# Side-chain preferences at a nanobody interface with a DUF1934 protein

A loop phenylalanine, set next to a proline, was the most distinctive residue of the site examined on the target, a DUF1934 domain-containing protein from Bacillota. Variants of a nanobody (VHH) against this site were compared one replacement at a time. All structures were computed, and every effect on binding is a prediction drawn from them rather than a measurement.

Target sequence: MTQFIVLKDKISDQKIYEGEGTISFEGKEKKKIAFHDKQASYIYKLYKDHCEIISESEMKVCLSLYPCQKGAGTIETPFGVIDVTTQTQKYEISEYLIELAYTLSLQGDEQLFHFGLELIEKE

Starting nanobody: EVQLVESGGGLVQPGRSLTLSCAASGFTRDVNEMGWYRQAPGKQRELVAAITRVDTYYADSVKGRFTISRDNAKNSIYLQMNSLRPEDTALYYCAYLVIRDMKVYWGQGTQVTVSS

Modelled complex:
Amino acid sequence: MTQFIVLKDKISDQKIYEGEGTISFEGKEKKKIAFHDKQASYIYKLYKDHCEIISESEMKVCLSLYPCQKGAGTIETPFGVIDVTTQTQKYEISEYLIELAYTLSLQGDEQLFHFGLELIEKE
Amino acid sequence: EVQLVESGGGLVQPGRSLTLSCAASGFTRDVNEMGWYRQAPGKQRELVAAITRVDTYYADSVKGRFTISRDNAKNSIYLQMNSLRPEDTALYYCAYLVIRDMKVYWGQGTQVTVSS
Repeated sequence: MTQFIVLKDKISDQKIYEGEGTISFEGKEKKKIAFHDKQASYIYKLYKDHCEIISESEMKVCLSLYPCQKGAGTIETPFGVIDVTTQTQKYEISEYLIELAYTLSLQGDEQLFHFGLELIEKE
Repeated sequence: EVQLVESGGGLVQPGRSLTLSCAASGFTRDVNEMGWYRQAPGKQRELVAAITRVDTYYADSVKGRFTISRDNAKNSIYLQMNSLRPEDTALYYCAYLVIRDMKVYWGQGTQVTVSS
């Protein structure tokens, strides 16, 4: 089924995506949210005890985020694959909001991210 | 506006040396990885050398002949190319990776031609 979706970078207060997205329930996953534009594609997979974020543009990013433990991920870049670890500071999953704040640790650096994904009912 | 400006290309004889420079401006975030690519006519773009905060990487075809370096204060990278061969002839691009932006920034390229 489809819903209107807003993805916002809460650090910069910038909308990343606004438009339709596909919501499905599949196999080992409880909920999958997919959307794309000309620049990038995004998949959020919501499991019982964690989530996965997959995005693809010039880089392919695959992250696993856990509310209570460190996770892992990869970033495929033109320079090669970078392995990262994740640590989540905010993990809020509801029927209409996925809010995630996390730190990526890579190559001796840390990068902070904070995104809100809103699922908006049409009507 | 992010700008990457390559310089130092040219026509040289085999066995000679060149130094390429890439000066970057307009970044508002830390750059995580920087490097050089090259593309010869009719060939795929290939990674030549890359540098991170902790490591360096070289393609096997240039290892021992090329050296990448950086100047963090100037946000610049350099490629010292020694013992140049005709097969090093290509358009050389610098590239900067910014993870916070999830983006790779590319320069326009500088031509290196190695010929007698």

Residues were numbered sequentially along each chain, without an antibody numbering scheme. In the starting model, binder residues E33, L47, A50, A95 and L97 surrounded the target phenylalanine, F79, while binder Y37, V104 and W106 lay against target P78. CDR3 covered a hydrophobic surface that included target M59, V61, I75, L106 and F113, and CDR2 reached target G108 and D109. Each round was made from, and compared with, the best design so far.

## The CDR2 edge and the CDR3 surface

In round 1, T52->Q in CDR2 left predicted affinity essentially unchanged. Threonine only grazed target Q107, and the longer glutamine did no more. The starting design was kept.

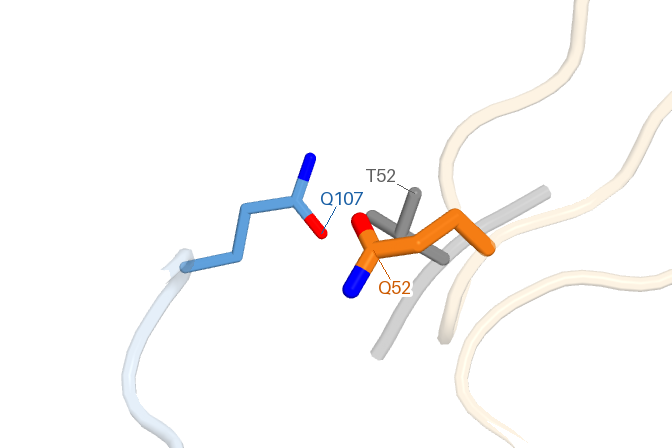
T52->Q beside target Q107, with the old side chain in gray, the new one in orange and target residues in blue. The close-ups each come from a single predicted structure, whose polar contacts are dashed; the text follows the consensus of the predictions, so the two can differ.

The CDR3 replacement M102->R, in round 2, was predicted to be tolerated. Methionine had lain against target M59, V61 and F113. Arginine instead packed against and hydrogen-bonded to target Y42, and its backbone bonded to target S57, while binder W106 lost its hydrogen bond to target E58. The new polar contacts may have roughly offset these losses, and M102 stayed.

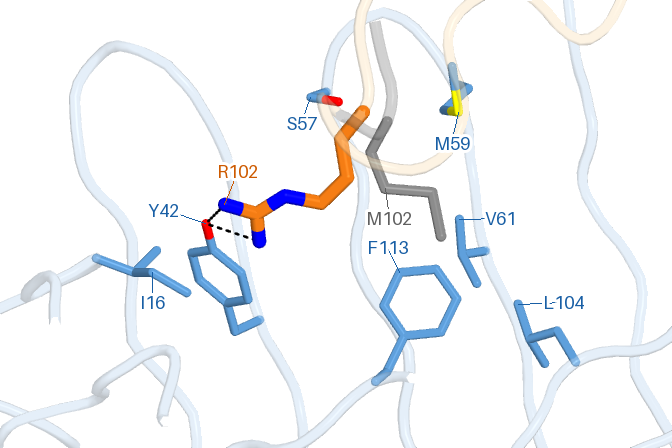
M102->R with target Y42, S57, M59, V61 and F113.

Round 3 introduced L97->H in CDR3, and the variant ranked far lower. Leucine had bridged target M59, T77 and F79, whereas the histidine variant could not be placed on the target with confidence. A polar ring probably suited this largely nonpolar spot poorly, although there was no reliable structure to show how.

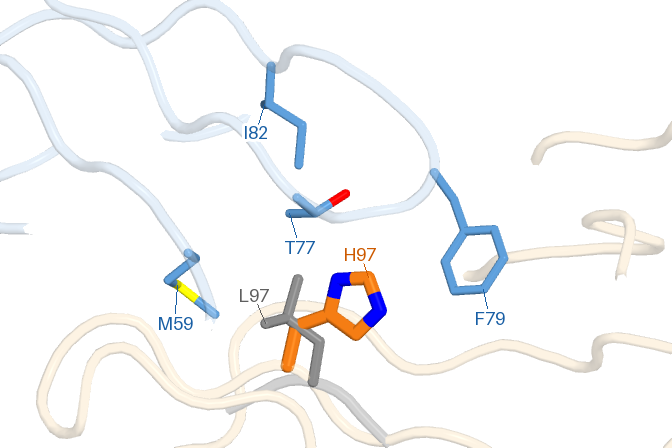
L97->H with target M59, T77, F79 and I82.

With R53->H in CDR2, round 4 ranked about level with the start. Arginine had made a hydrogen bond to the backbone of target G108 and a salt bridge with target D109, while histidine simply rested on D109. Those polar contacts apparently offered little net advantage in this setting, and the replacement was not adopted.

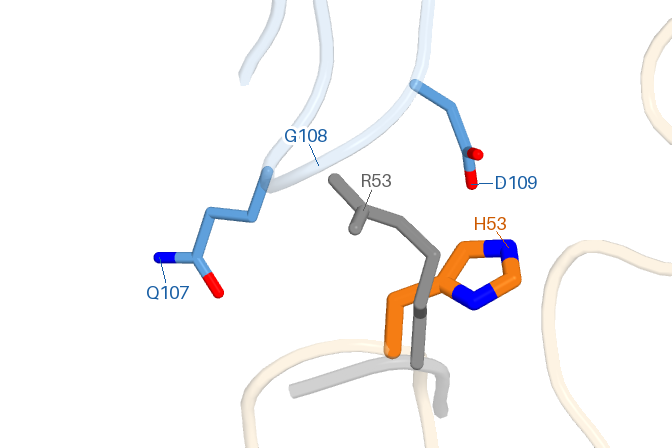
R53->H beside target Q107, G108 and D109.

## The rim at target D109 and the pocket around target F79

Predicted affinity increased in round 5, with D30->K in CDR1. The aspartate had made no persistent contact with the target, but lysine lay against target D109 and formed a salt bridge with it. Exchanging a negative charge for a positive one near this carboxylate was the likely source of the gain. The K30 variant became the best design so far.

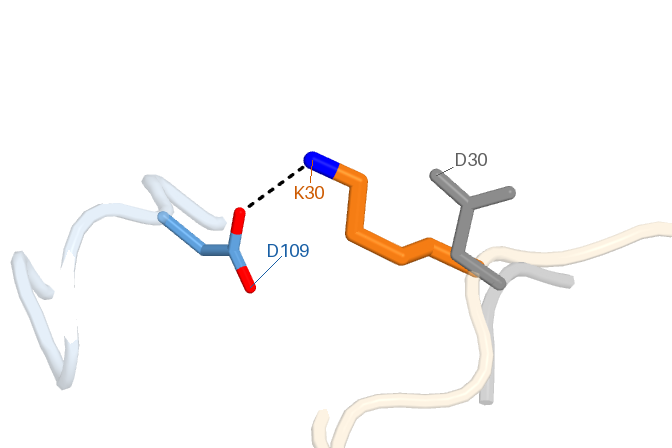
D30->K beside target D109.

In round 6, G35->S in CDR1 was expected to reduce affinity sharply. Glycine had only brushed target F79, and serine made no lasting target contact. Binder A50 and A95 both lost their packing against F79, and binder Y37 lost its hydrogen bond to the backbone of target P78. This suggested that the absence of a side chain at position 35 left the room the target loop needed to settle.

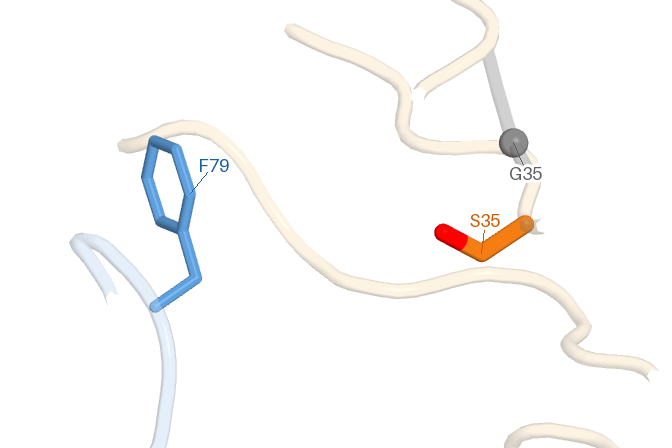
G35->S near target F79.

The round 7 variant, A50->P in CDR2, ranked lower. Proline touched target F79 as alanine had, but contacts shifted elsewhere. Binder R53 lost its hold on target G108 and binder I99 left target Q111, although binder R100 gained contacts with target L112 and F113. Proline restricts the backbone and lacks an amide hydrogen, so it may have distorted the strand leading into the CDR2 turn.

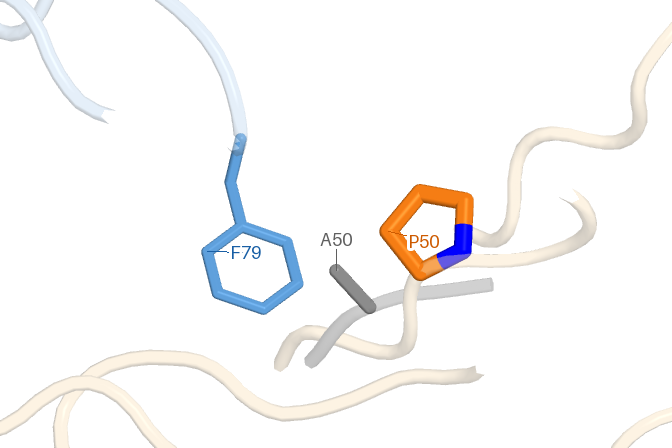
A50->P near target F79.

R53->K in CDR2 was predicted to be advantageous in round 8. Lysine preserved the hydrogen bond to the backbone of target G108, but gave up arginine's packing on G108 and D109 and its salt bridge with D109. Binder M102 also lost contact with target M59. These losses did not explain the improvement. K53 was carried forward together with K30.

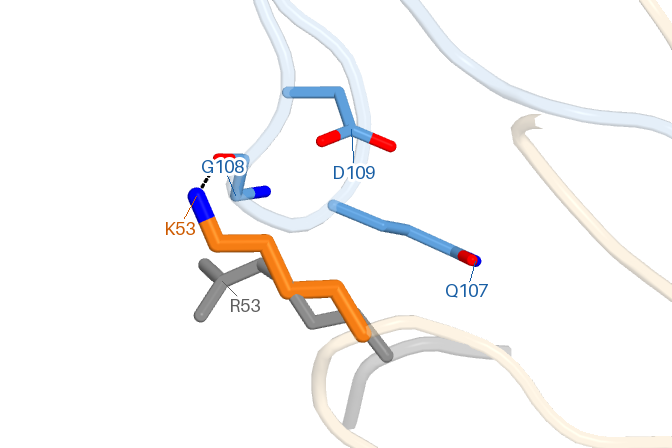
R53->K beside target Q107, G108 and D109.

## The hydrophobic surface and the target Q107–G108 loop

Round 9 tested M102->T in CDR3, and predicted affinity decreased steeply. In this design methionine had reached target V61, I75 and F113, whereas threonine only skimmed target S57, E58 and M59. Binder I99 lost its packing on target Q111 and F113, and binder R100 shifted from Q111 to F113. A short, branched side chain was probably unable to span the distance to the hydrophobic strands.

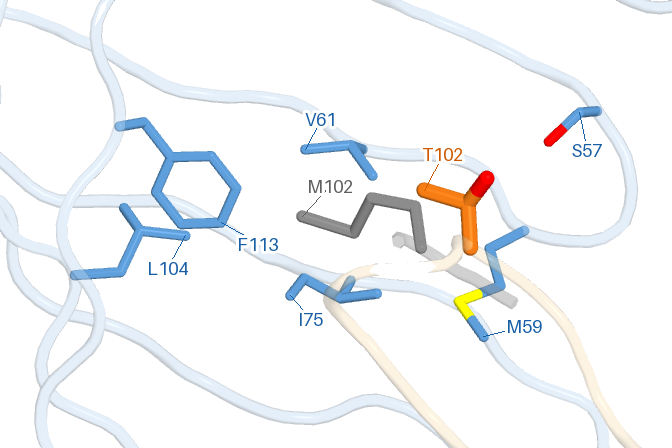
M102->T with target S57, M59, V61, I75 and F113.

In round 10, E33->M in CDR1 was expected to enhance affinity. Glutamate had packed against target F79, and methionine kept that contact while extending to target I82. Elsewhere, binder T52 gained a hydrogen bond to target Q107, and binder K53 and M102 gained packing on target G108 and M59, respectively. An uncharged, flexible side chain plausibly matched these two hydrophobic neighbors, F79 and I82, better than a carboxylate did. M33 joined K30 and K53 in the best design so far.

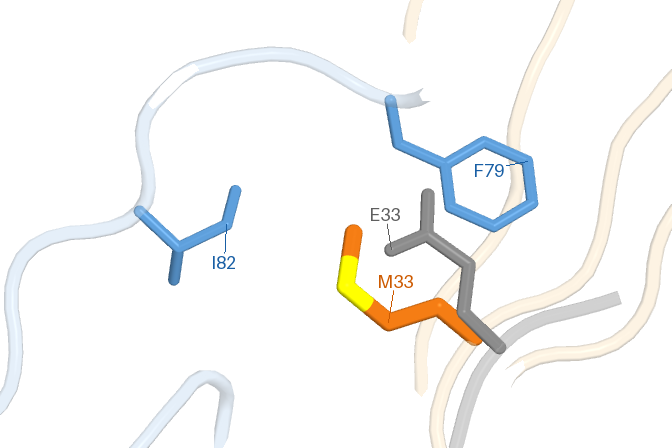
E33->M with target F79 and I82.

K53->R returned arginine to CDR2 in round 11, with no appreciable change in predicted affinity. Both residues hydrogen-bonded to the backbone of target G108, though only lysine also packed against it. The preference for lysine in round 8 therefore seemed to depend on the surrounding sequence. K53 was retained.

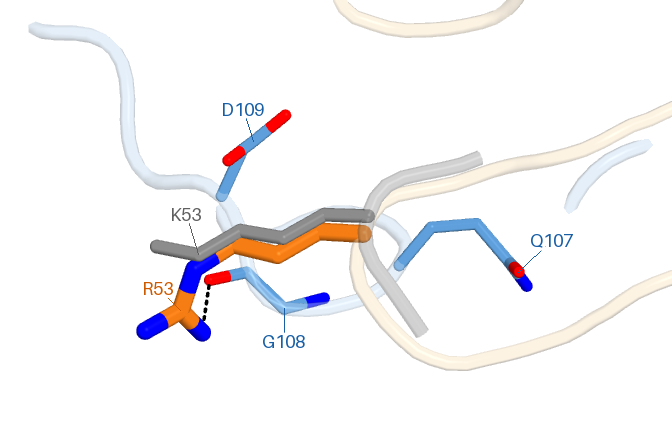
K53->R beside target Q107, G108 and D109.

At the same position, K53->Y was predicted to be severely damaging in round 12. Tyrosine lay against target D109 in place of lysine's contacts with target G108. The hydrogen bond from binder T52 to target Q107 also disappeared, although binder M102 gained packing on target F113. Since histidine had earlier shed the G108 bond without penalty, the larger ring and its disturbance of T52 may have mattered more than that bond alone.

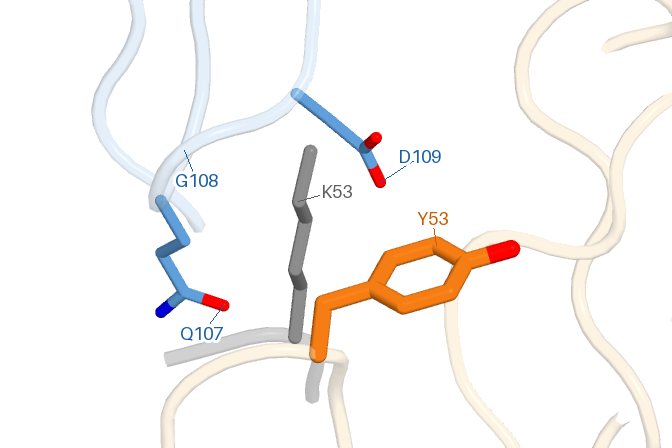
K53->Y beside target Q107, G108 and D109.

Round 13 applied M102->R to CDR3 of the updated design, and predicted affinity was lower. Methionine's packing on target M59, V61 and I75 gave way to a backbone hydrogen bond with target S57, without the contacts to target Y42 seen in round 2. Despite some added packing elsewhere, binder N32 lost a hydrogen bond to target D109, and binder R100 lost its salt bridge with target D9. This time arginine apparently offered too little in return for the hydrophobic contacts it removed.

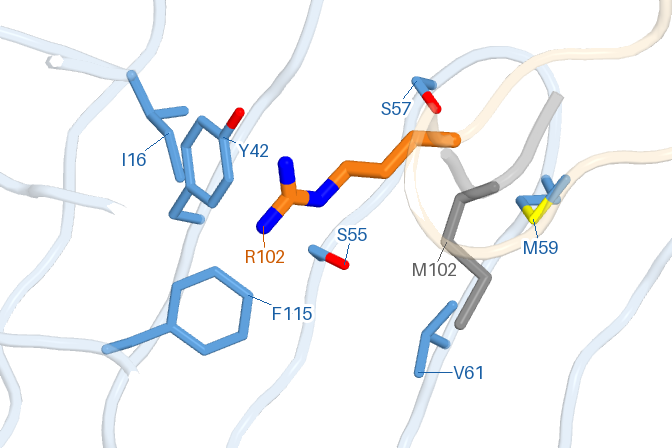
M102->R with target Y42, S57, M59 and V61.

## The CDR3 contacts and the neighboring binder loops

A95->Y, at the base of CDR3, ranked much lower in round 14. Alanine had packed against target F79, but tyrosine found no stable partner on the target. Among other rearrangements, binder A50 lost contact with F79 while binder Y37 gained it, and binder N32 switched its hydrogen bond from target D109 to Q111. As at position 35, added bulk probably intruded on the space occupied by the target ring.

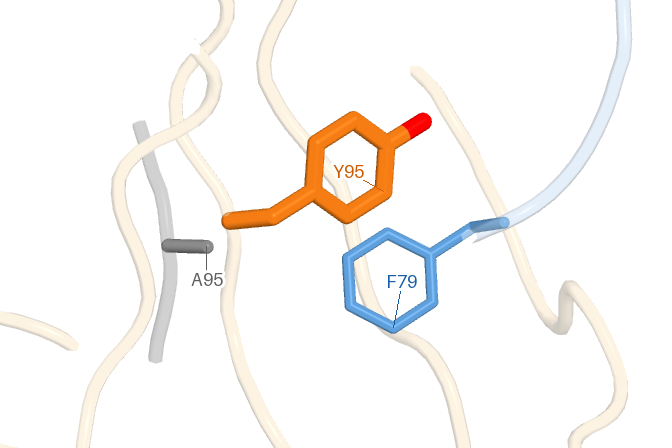
A95->Y near target F79.

In round 15, I99->L in CDR3 was predicted to be tolerated. Leucine kept isoleucine's contacts with target L106 and Q111 and exchanged target F113 for L104. Binder M102 picked up F113, and binder M33 reached L106. The two isomers seemed to cover the hydrophobic surface comparably, and I99 remained in place.

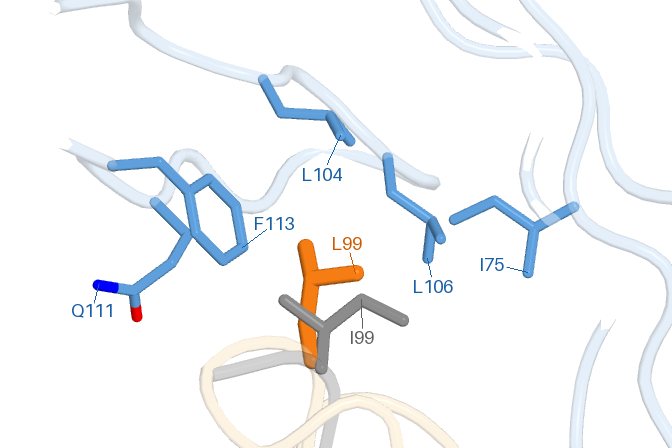
I99->L with target I75, L104, L106, Q111 and F113.

Predicted affinity held steady in round 16, with M33->F in CDR1. Phenylalanine contacted target F79 and I82 as methionine had, and also touched target Q107, while binder A95 lost its packing on F79. Position 33 thus appeared to accept either a flexible or an aromatic hydrophobic residue. Methionine was kept.

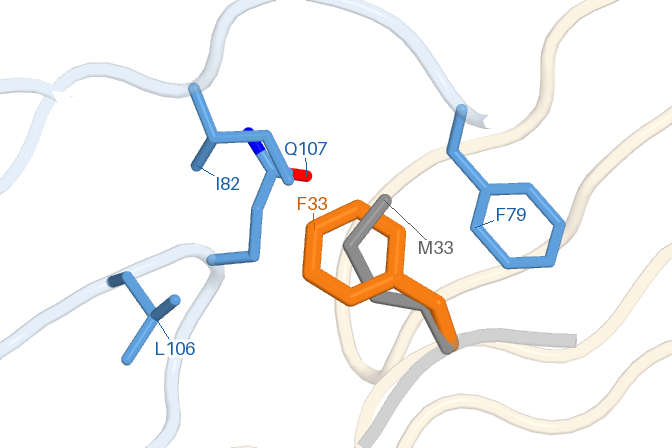
M33->F with target F79, I82, L106 and Q107.

The CDR2 replacement K53->L, in round 17, was expected to reduce affinity. Leucine rested on target D109 and made neither of lysine's contacts with target G108, although binder M102 gained packing on target F113. Its side chain cannot donate a hydrogen bond and was probably a poorer match for this acidic edge than lysine, arginine or histidine.

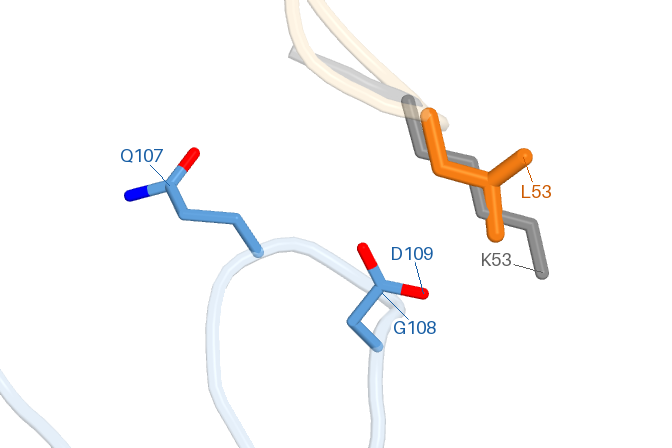
K53->L beside target Q107, G108 and D109.

Round 18 placed K30->R in CDR1, and the variant ranked alongside the best design so far. Arginine reproduced lysine's packing and salt bridge with target D109, which suggested that positive charge mattered more than the shape of the group carrying it. The replacement was not carried forward.

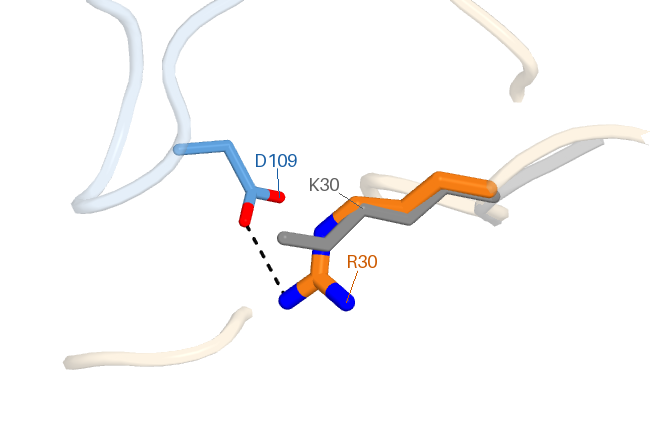
K30->R beside target D109.

With I99->F in CDR3, predicted affinity decreased in round 19. Isoleucine had contacted target L106, Q111 and F113, but phenylalanine kept only L106. Given that leucine was tolerated, the rigid ring was probably the wrong shape for this surface despite being hydrophobic.

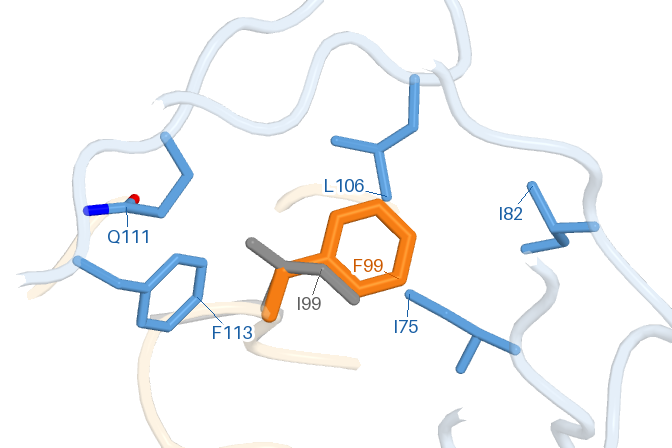
I99->F with target I75, I82, L106, Q111 and F113.

## The interface as a whole

The best design overall was the round 10 variant, which carried D30->K, E33->M and R53->K. It ranked far higher than the starting nanobody, and its interface was predicted with confidence.

Final nanobody: EVQLVESGGGLVQPGRSLTLSCAASGFTRKVNMMGWYRQAPGKQRELVAAITKVDTYYADSVKGRFTISRDNAKNSIYLQMNSLRPEDTALYYCAYLVIRDMKVYWGQGTQVTVSS

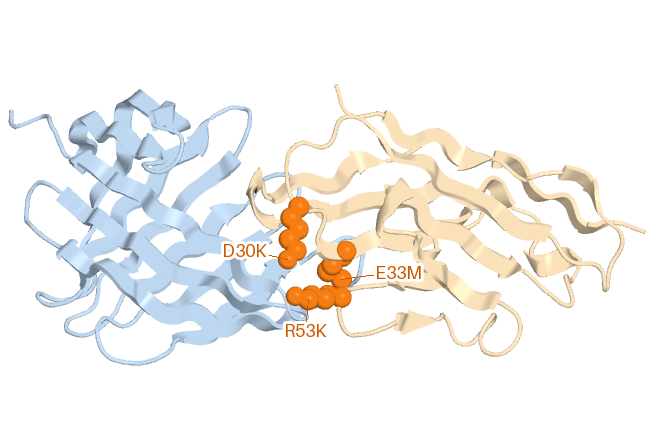
The whole final complex, with the target in pale blue, the binder in pale orange and the side chains that differ from the start as orange spheres.

The predictions favored a binder that enclosed target F79 in a nonpolar pocket without crowding it. Binder L47, A50, A95 and L97 lined that pocket, with methionine or phenylalanine at position 33 extending to target I82 and glycine at position 35 apparently leaving room for the ring. Binder Y37, V104 and W106 held the adjacent target P78, although these positions were not varied.

On the target's hydrophobic strands, the models favored isoleucine or leucine at binder position 99 and the long, flexible methionine at position 102. At the acidic rim they favored lysine or arginine at binder position 30, paired with target D109, and a basic residue at position 53 bonded to the backbone of target G108, where lysine ranked at least as high as arginine.

The largest predicted penalties came from added bulk at binder positions 35 and 95, histidine at 97, threonine at 102 and tyrosine at 53. The predictions also argued against proline at 50, leucine at 53, phenylalanine at 99 and, in the final sequence context, arginine at 102.